The site on this PIN domain-containing protein from Cyanophyceae poses a mixed chemical problem. Its mostly helical surface sets leucines and aromatic rings among lysine, arginine and glutamate side chains, so a binder has to cover nonpolar surface without stranding charges away from water. The binder here is an antibody Fv. All structures and binding outcomes below come from a structure prediction model, not from experiment.

Target sequence: MNSQLFIDTWGWLTLYDRRETSHQEAVDCYQNIISKQGFIYTTDYVLNETFTLLFKRLNVYQAKKAMELLLKSFENEHFKLIWMTPERFTATQNLRLKYLDKPLISFTDLSSMAVMKELKISLILTGDDHFNQVGMGFIKVP

Starting design: VH: QITLKESGPTLVKPTQTLTLTCTFSGFSSDNFDISLSWIRQPPGKALEWLASIYYLNFKSYNPSLKSRLTVTKDTSKNQVVLTMTNMDPVDTATYYCARADGDYFDYWGQGTLVTVSS VL: DIQMTQSPSSLSTSVGDRVTITCRASQDIDGKLAWYQQKPGKAPKLLIYDTSSLQSGVASRFSGSGSGTDFTFTISSLQPEDVATYFCQQQDDFRFTFGQGTKLEIK

Predicted complex (target, then binder):
């Protein structure tokens, strides 16, 4: 089974901005998966957040180019853009209700957890410790 | 100092596969603004872009040649490799490796002449 | 595919003269146009990017202008070292196209 890595909003932003403290660590995690012919996963909810933040943080030309490059990467069979369906939305709602004791987990993060569970993805490039804390077998990297 | 250097065979027979290596230094290829490209120029003729490879391993190919081209990158060796199948005498050209920062090629290798003849 | 058409294909003129080379794109390229100089046996050298921006270390006698589909490269006063072939280049959708070149010679 080839390696799998889910990349969240933090992951994409950290990969794109070499001035981020964790940039090189994020690149190393990404390259480790690619070198093993692995697969990269993300969702349309994650891209929604990512593109919004790219245009807030970068000049417009850099943001446009970063967005175009990311979208083009999903033409590669090793990059998987997962669309939130009504079924995945319902699974996300169920996770929201399961973790009422953790109200700070965003709905986007819960949607990522739902997708990772459905697709049996354990490894996530994120800065968010919630993925370790939910006890669903997720492994945060770096 | 940014440098790029092409290496590989200078003579190839028709139908053979050409493999060219570009070794670069002085910059990181793990940057969304930076891409590496192969561009060729037949003697006395225009430049023809062949392929580019980008940060997230996205690859773009000249549509008229796509079935014959493969580009790969090895960041640990600072190398980009072009493979072109089924070479023909019309493919005789100087092959350049070039860096693009954004949309234009700011650094070029010296080029390598590849002659395709029987 | 976007085609780039340069004119003229060759030009012979005198030192000190103003030189004008044009490049036409088959569709609007949003000003993403570069100009290169290539001397015999050498790789191209970037002179102008984004239509009118001068690359670092390039002499101020070189300039570019244009918009939409029509672009112009100008040498304000031709120098002997400017003998070369000049190419325009565009990028669209991560694909690159070059003009066929203009060979510039001194009379």
């Amino acid at each position: 089974m080839n390696s799998q890595l889910f990349i969240d909003t933090w992951g994409w932003l950290t990969l794109y901005d070499r001035r981020e403290t964790s940039h090189q660590e994020a690149v190393d995690c990404y390259q480790n998966i690619i070198s093993k012919q692995g697969f990269i996963y993300t969702t349309d909810y994650v891209l929604n957040e990512t593109f919004t933040l790219l245009f807030k943080r970068l000049n417009v030309y850099q943001a446009k180019k970063a967005m175009e490059l990311l979208l083009k990467s999903f033409e590669n069979e090793h990059f998987k853009l997962i669309w939130m369906t009504p079924e995945r939305f319902t699974a996300t709602q169920n996770l929201r209700l399961k973790y009422l004791d953790k109200p700070l987990i965003s709905f986007t993060d819960l949607s990522s957890m739902a997708v990772m569970k459905e697709l049996k993805i354990s490894l996530i490039l994120t800065g968010d410790d919630h993925f370790n804390q939910v006890g669903m077998g997720f492994i945060k990297v770096p | 100092q940014i440098t790029l250097k092409e290496s590989g065979p200078t003579l190839v027979k028709p139908t053979q596969t050409l493999t060219l290596t570009c070794t670069f230094s002085g910059f990181s290829s793990d940057n969304f603004d930076i891409s590496l490209s192969w561009i060729r120029q037949p003697p006395g003729k225009a430049l023809e872009w062949l392929a580019s490879i980008y940060y997230l391993n996205f690859k773009s190919y000249n549509p008229s040649l796509k079935s014959r081209l493969t580009v790969t990158k090895d960041t640990s060796k600072n190398q980009v490799v072009l493979t072109m199948t089924n070479m023909d005498p019309v493919d005789t050209a100087t092959y350049y490796c070039a860096r693009a920062d954004g949309d234009y090629f700011d650094y070029w290798g010296q080029g390598t002449l590849v002659t395709v003849s029987s | 595919d976007i085609q780039m058409t340069q004119s003229p294909s060759s030009l012979s003129t005198s030192v000190g003269d103003r030189v004008t080379i044009t490049c036409r794109a088959s569709q609007d390229i949003d000003g993403k146009l570069a100009w290169y100089q290539q001397k015999p046996g050498k790789a191209p050298k970037l002179l102008i990017y984004d239509t009118s921006s001068l690359q670092s270390g390039v002499a101020s006698r070189f300039s570019g202008s244009g918009s939409g589909t029509d672009f112009t490269f100008t040498i304000s006063s031709l120098q002997p070292e400017d003998v070369a072939t000049y190419f325009c280049q565009q990028q669209d959708d991560f694909r690159f196209t070059f003009g066929q070149g203009t060979k510039l010679e001194i009379k």

HC and LC mark the antibody's heavy and light chains, and numbering runs sequentially along each chain.

## LC Asp93Glu

LC Asp93Glu is predicted to be neutral. In CDR-L3, the aspartate forms a salt bridge with target Lys72. Glutamate keeps the charge but is one methylene longer, and it makes no lasting contact with the target. Elsewhere, HC Asn31 comes to rest against target Arg18. The salt bridge appears dispensable, but nothing is gained overall, and the start remains the best design so far.

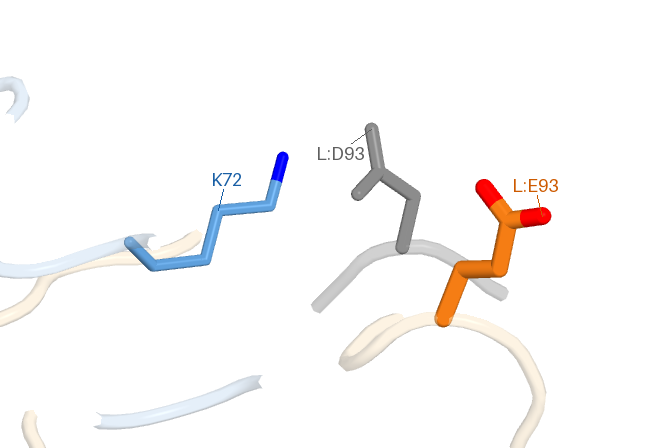
LC Asp93Glu beside target Lys72, with the old side chain in gray, the new one in orange and the target in blue. The close-ups each come from a single predicted structure, whose polar contacts are dashed; the text counts only contacts that most of the models share.

## HC Asp103Val

The HC Asp103Val mutant ranks far worse. This CDR-H3 aspartate hydrogen-bonds to target Tyr61 and pairs with the charge of target Lys65. Valine can do neither, and the antibody can no longer be placed on the target with confidence. The carboxylate is probably a polar anchor, and it stays.

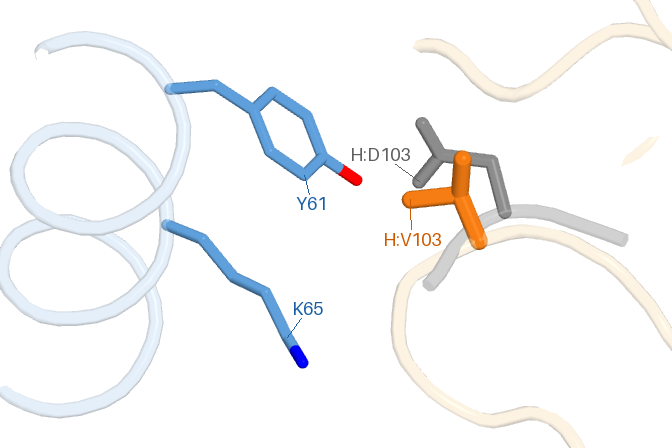
HC Asp103Val with target Tyr61 and Lys65.

## HC Tyr55Lys

HC Tyr55Lys is predicted to diminish binding sharply. The CDR-H2 tyrosine lies against target Leu15 and hydrogen-bonds to its backbone. With lysine there is no reliable binding geometry to inspect, but a flexible, charged chain is plausibly a poor substitute for a flat ring beside a leucine. The edit is dropped.

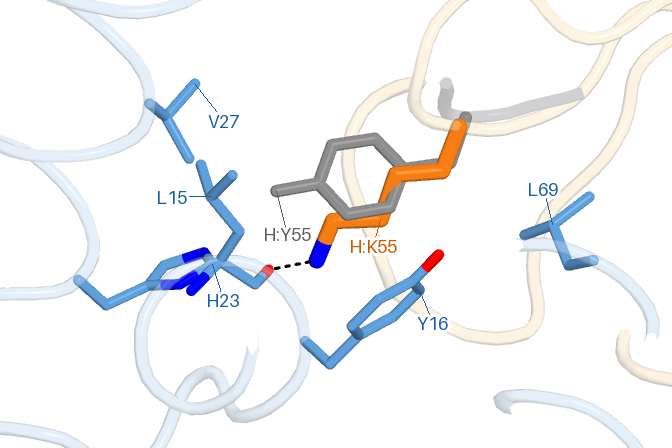
HC Tyr55Lys among target Leu15, Tyr16, His23, Val27 and Leu69.

## HC Tyr54Leu + LC Lys32Tyr + LC Phe94Arg

Together, HC Tyr54Leu + LC Lys32Tyr + LC Phe94Arg are predicted to be strongly deleterious. Beforehand, HC Tyr54 in CDR-H2 touches target Leu69, LC Lys32 in CDR-L1 leans on target Tyr61, and LC Phe94 in CDR-L3 spans target Lys65, Glu68, Leu69 and Lys72. The mutant's placement is uncertain. Arginine is a natural suspect, since it would bring positive charge between target lysines, but the effects cannot be separated. None of these edits is kept.

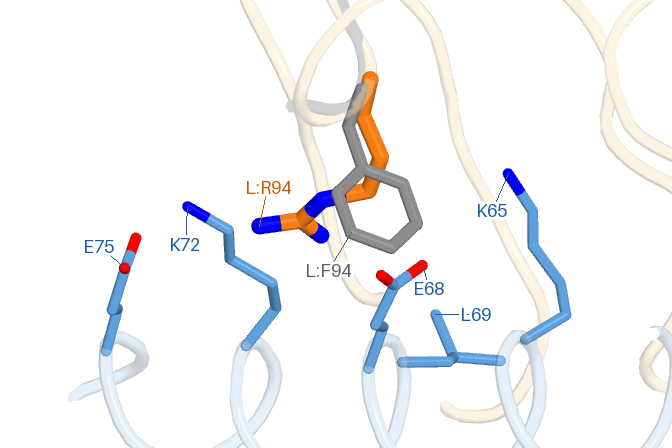
LC Phe94Arg, overlaid on the earlier design's pose, with target Lys65, Glu68, Leu69, Lys72 and Glu75.

## LC Asp93Tyr

With LC Asp93Tyr, the design ranks far worse. The charge that pairs with target Lys72 is gone, and no convincing docked arrangement emerges. Losing the salt bridge is unlikely to be the whole reason, because glutamate also loses it at no evident cost. The ring may be too bulky, or a negative charge may help here even without direct contact. Aspartate is retained.

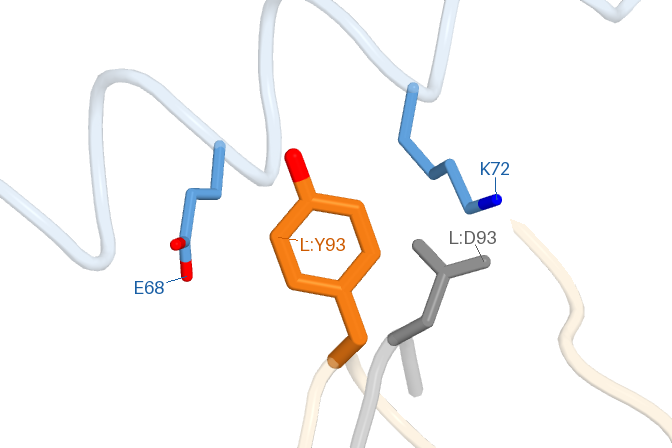
LC Asp93Tyr near target Glu68 and Lys72.

## HC Tyr55His

HC Tyr55His ranks about level with the best design so far. Histidine preserves the hydrogen bond to the backbone of target Leu15, though it gives up tyrosine's packing against that residue. Set beside the lysine result, this suggests that the position accepts another flat, largely uncharged ring. The starting design still stands.

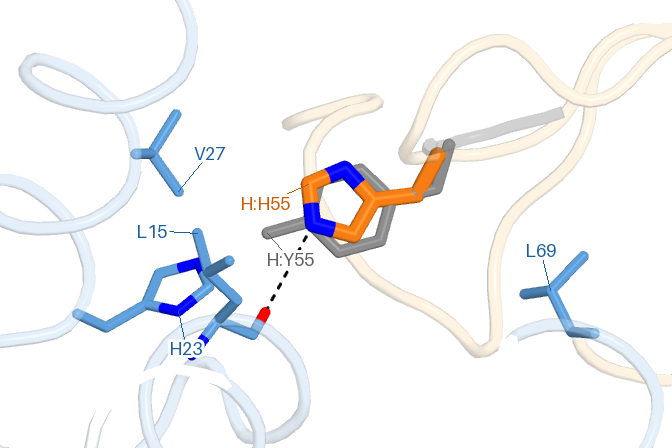
HC Tyr55His with target Leu15, His23, Val27 and Leu69.

## HC Phe58Val

HC Phe58Val is predicted to boost binding greatly. The CDR-H2 phenylalanine contacts target Leu69 and Lys72; valine keeps these and also reaches target Ser73. The antibody shifts as well. HC Asp33 now packs against and hydrogen-bonds to target Tyr61, HC Asp30 leaves target Val27 and Gln31 for a backbone hydrogen bond to target Arg18, and HC Tyr55 stops packing against target Leu15.

A compact, branched side chain may let the loop seat better on the helix, although the benefit could also come through the wider rearrangement. This mutant becomes the best design so far.

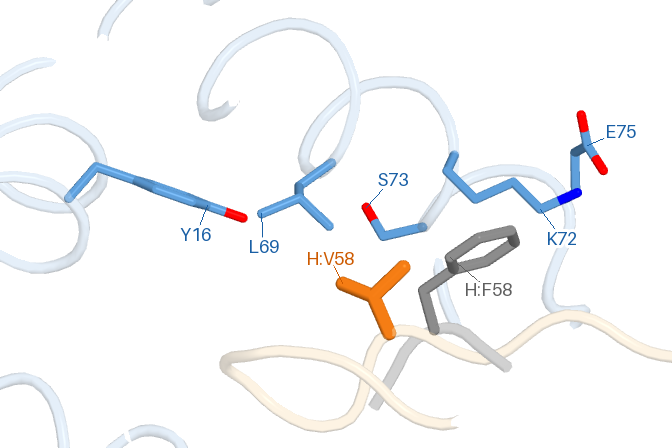
HC Phe58Val with target Tyr16, Leu69, Lys72, Ser73 and Glu75.

## HC Val58Gly

HC Val58Gly ranks worse than its valine parent. Without a side chain, the position loses target Leu69 and only grazes target Lys72 and Ser73. HC Asp33 lets go of target Tyr61, HC Asp30 moves from target Arg18 back to Val27 and Gln31, and HC Leu56 picks up target Trp12. Some nonpolar bulk seems necessary, and glycine may also loosen the loop. Valine stays.

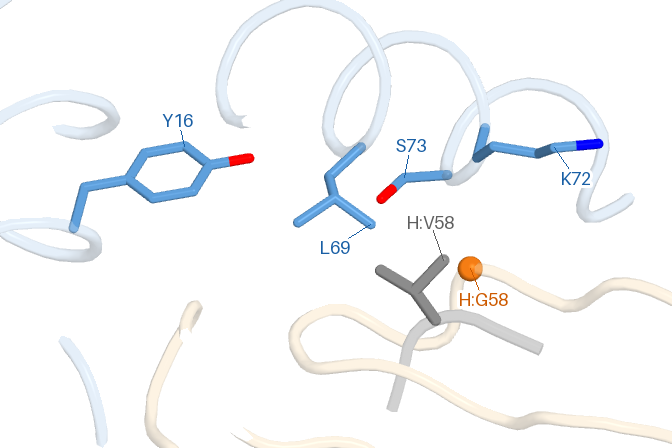
HC Val58Gly facing target Tyr16, Leu69, Lys72 and Ser73.

## HC Asp30Asn + HC Tyr55Phe + HC Val58Phe

The combination HC Asp30Asn + HC Tyr55Phe + HC Val58Phe is predicted to be beneficial. In CDR-H1, HC Asn30 exchanges the backbone hydrogen bond to target Arg18 for packing against target Val27 and Gln31, with a hydrogen bond to the latter. HC Phe55, lacking the hydroxyl, gives up the bond to the backbone of target Leu15, and its ring moves from target Tyr16 to Leu15 and Tyr30. HC Phe58 holds target Leu69 and Lys72 but loses Ser73.

The antibody resettles, bringing HC Phe32 onto target Leu15 and Leu69 and HC Asn31 onto target Arg18, while HC Asp33 leaves target Tyr61 and HC Leu56 leaves target Leu15. Shedding a charge and a hydroxyl may suit this rather nonpolar patch, but no single edit can be credited. All three are carried forward.

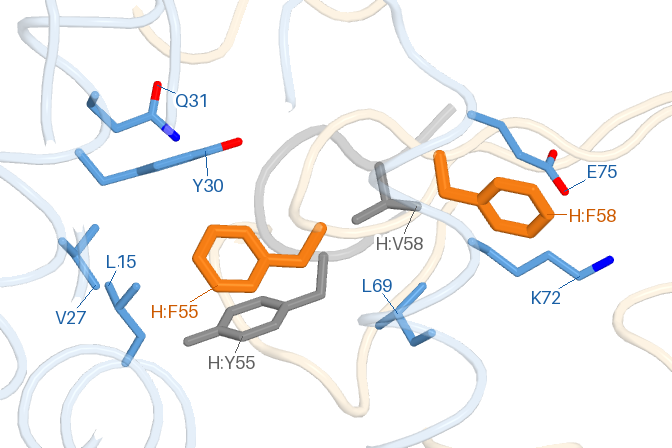
HC Tyr55Phe + HC Val58Phe with target Leu15, Val27, Tyr30, Gln31, Leu69 and Lys72.

## HC Tyr54Ile

A large loss of binding is predicted for HC Tyr54Ile. Isoleucine touches target Leu69 just as tyrosine does, so the local contacts do not explain it. Nearby, HC Phe32 leaves target Leu15 and Leu69 and meets Gln62, and HC Asn30 loses its packing against target Gln31. HC Phe55 gains target Tyr16, and HC Leu56 gains a backbone hydrogen bond to target Tyr30. The tyrosine may help by bracing its neighbors, and it is kept.

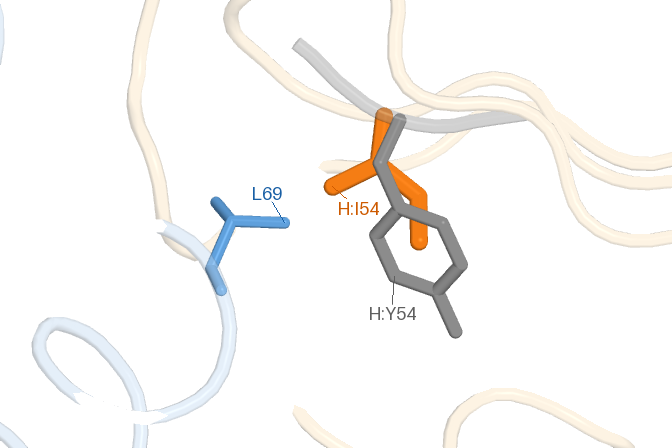
HC Tyr54Ile against target Leu69.

## HC Asn31Asp alongside HC Phe58

HC Asn31Asp leaves the ranking essentially unchanged. This CDR-H1 asparagine rests against target Arg18, and aspartate keeps that contact while adding a salt bridge. The cost of stripping water from the charges may cancel their attraction. The edit is not adopted.

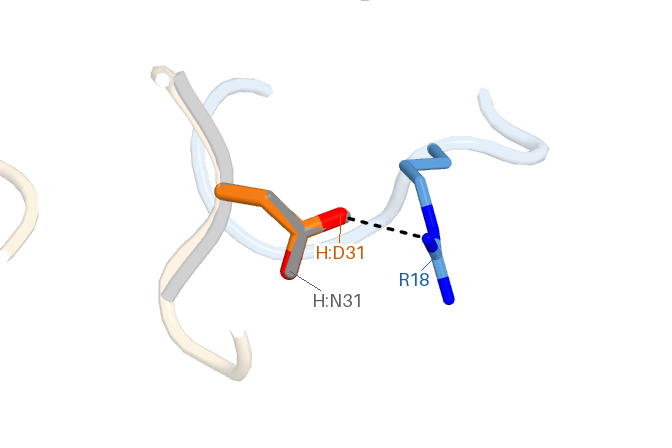
HC Asn31Asp beside target Arg18.

## HC Phe58Val alongside HC Asn30 and Phe55

In this background, HC Phe58Val ranks better and gives a new best design so far. Valine again adds target Ser73 to the contacts with Leu69 and Lys72, this time without changes elsewhere, which supports a better local fit. It also implies that the earlier triple mutant owes its gain to HC Asp30Asn, HC Tyr55Phe or both, and not to the returning phenylalanine.

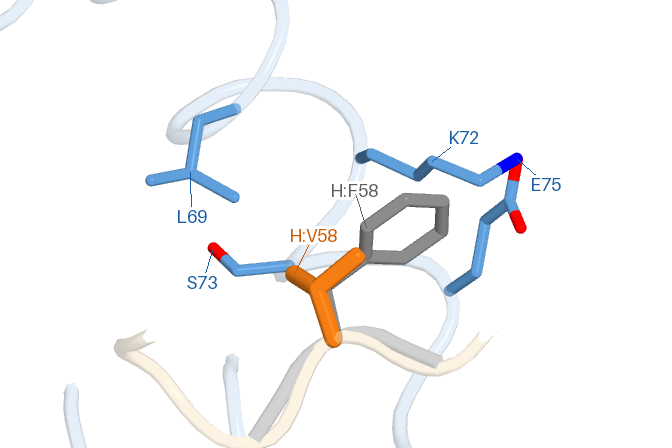
HC Phe58Val with target Leu69, Lys72, Ser73 and Glu75.

## HC Phe32Tyr

HC Phe32Tyr is predicted to be deleterious. The CDR-H1 phenylalanine sits among target Leu15, Tyr16, Ala66 and Leu69. Tyrosine keeps all of these and adds a hydrogen bond to the backbone of target Trp12, so the contacts alone would suggest a gain. Perhaps burying a hydroxyl in such nonpolar surroundings costs more than the bond repays. Phenylalanine remains.

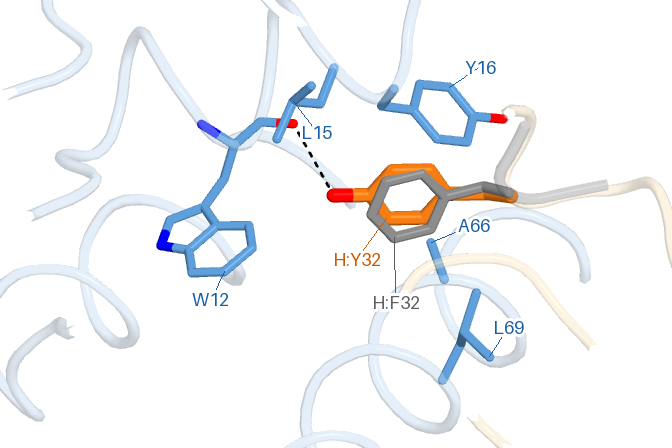
HC Phe32Tyr among target Trp12, Leu15, Tyr16, Ala66 and Leu69.

## HC Asn31Asp alongside HC Val58

With HC Val58 in place, HC Asn31Asp is predicted to be neutral. Aspartate again preserves the packing against target Arg18 and adds a salt bridge. The same result in both backgrounds suggests that this ion pair contributes little on balance, and asparagine stays.

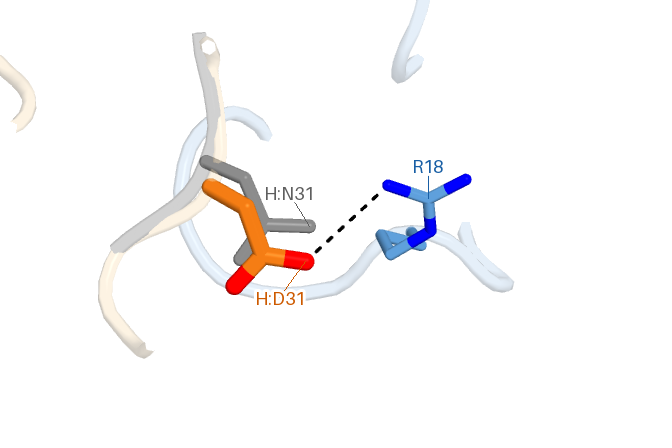
HC Asn31Asp with target Arg18.

## What the target favors

The best design overall carries HC Asp30Asn + HC Tyr55Phe + HC Phe58Val. It ranks far better than the start, and its interface is predicted with confidence.

Final design: VH: QITLKESGPTLVKPTQTLTLTCTFSGFSSNNFDISLSWIRQPPGKALEWLASIYFLNVKSYNPSLKSRLTVTKDTSKNQVVLTMTNMDPVDTATYYCARADGDYFDYWGQGTLVTVSS VL: DIQMTQSPSSLSTSVGDRVTITCRASQDIDGKLAWYQQKPGKAPKLLIYDTSSLQSGVASRFSGSGSGTDFTFTISSLQPEDVATYFCQQQDDFRFTFGQGTKLEIK

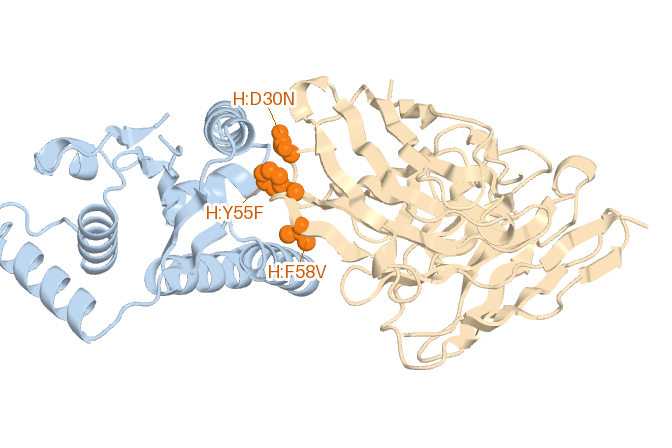
The final complex, with the target in pale blue, the antibody in pale orange and the side chains that differ from the start as orange spheres.

The predictions favor a nonpolar center built mainly from the heavy chain. HC Phe32 covers target Leu15, Tyr16, Ala66 and Leu69, while HC Leu56, never itself edited, meets target Trp12, Tyr30, Leu70, Ser73 and Phe79. Around them, the preferred residues are tyrosine at HC 54, a ring at HC 55 and a compact hydrophobic side chain at HC 58. Phenylalanine at HC 55 and a neutral amide at HC 30 are supported as a pair.

On the polar side, the predictions favor a carboxylate at HC 103 for target Tyr61 and Lys65. LC Lys32 and LC Gln91 also contact those residues, respectively, and LC Phe94 lies across target Glu68, Leu69 and Lys72, though none of the three is tested alone.

The predictions argue against a hydroxyl on the HC 32 ring, isoleucine at HC 54, lysine at HC 55, glycine at HC 58, valine at HC 103 and tyrosine at LC 93. Salt bridges from HC 31 or LC 93 make little difference to the ranking. With the HC 103 anchor in place, well-fitted nonpolar packing appears to do more for predicted binding than extra polar contacts.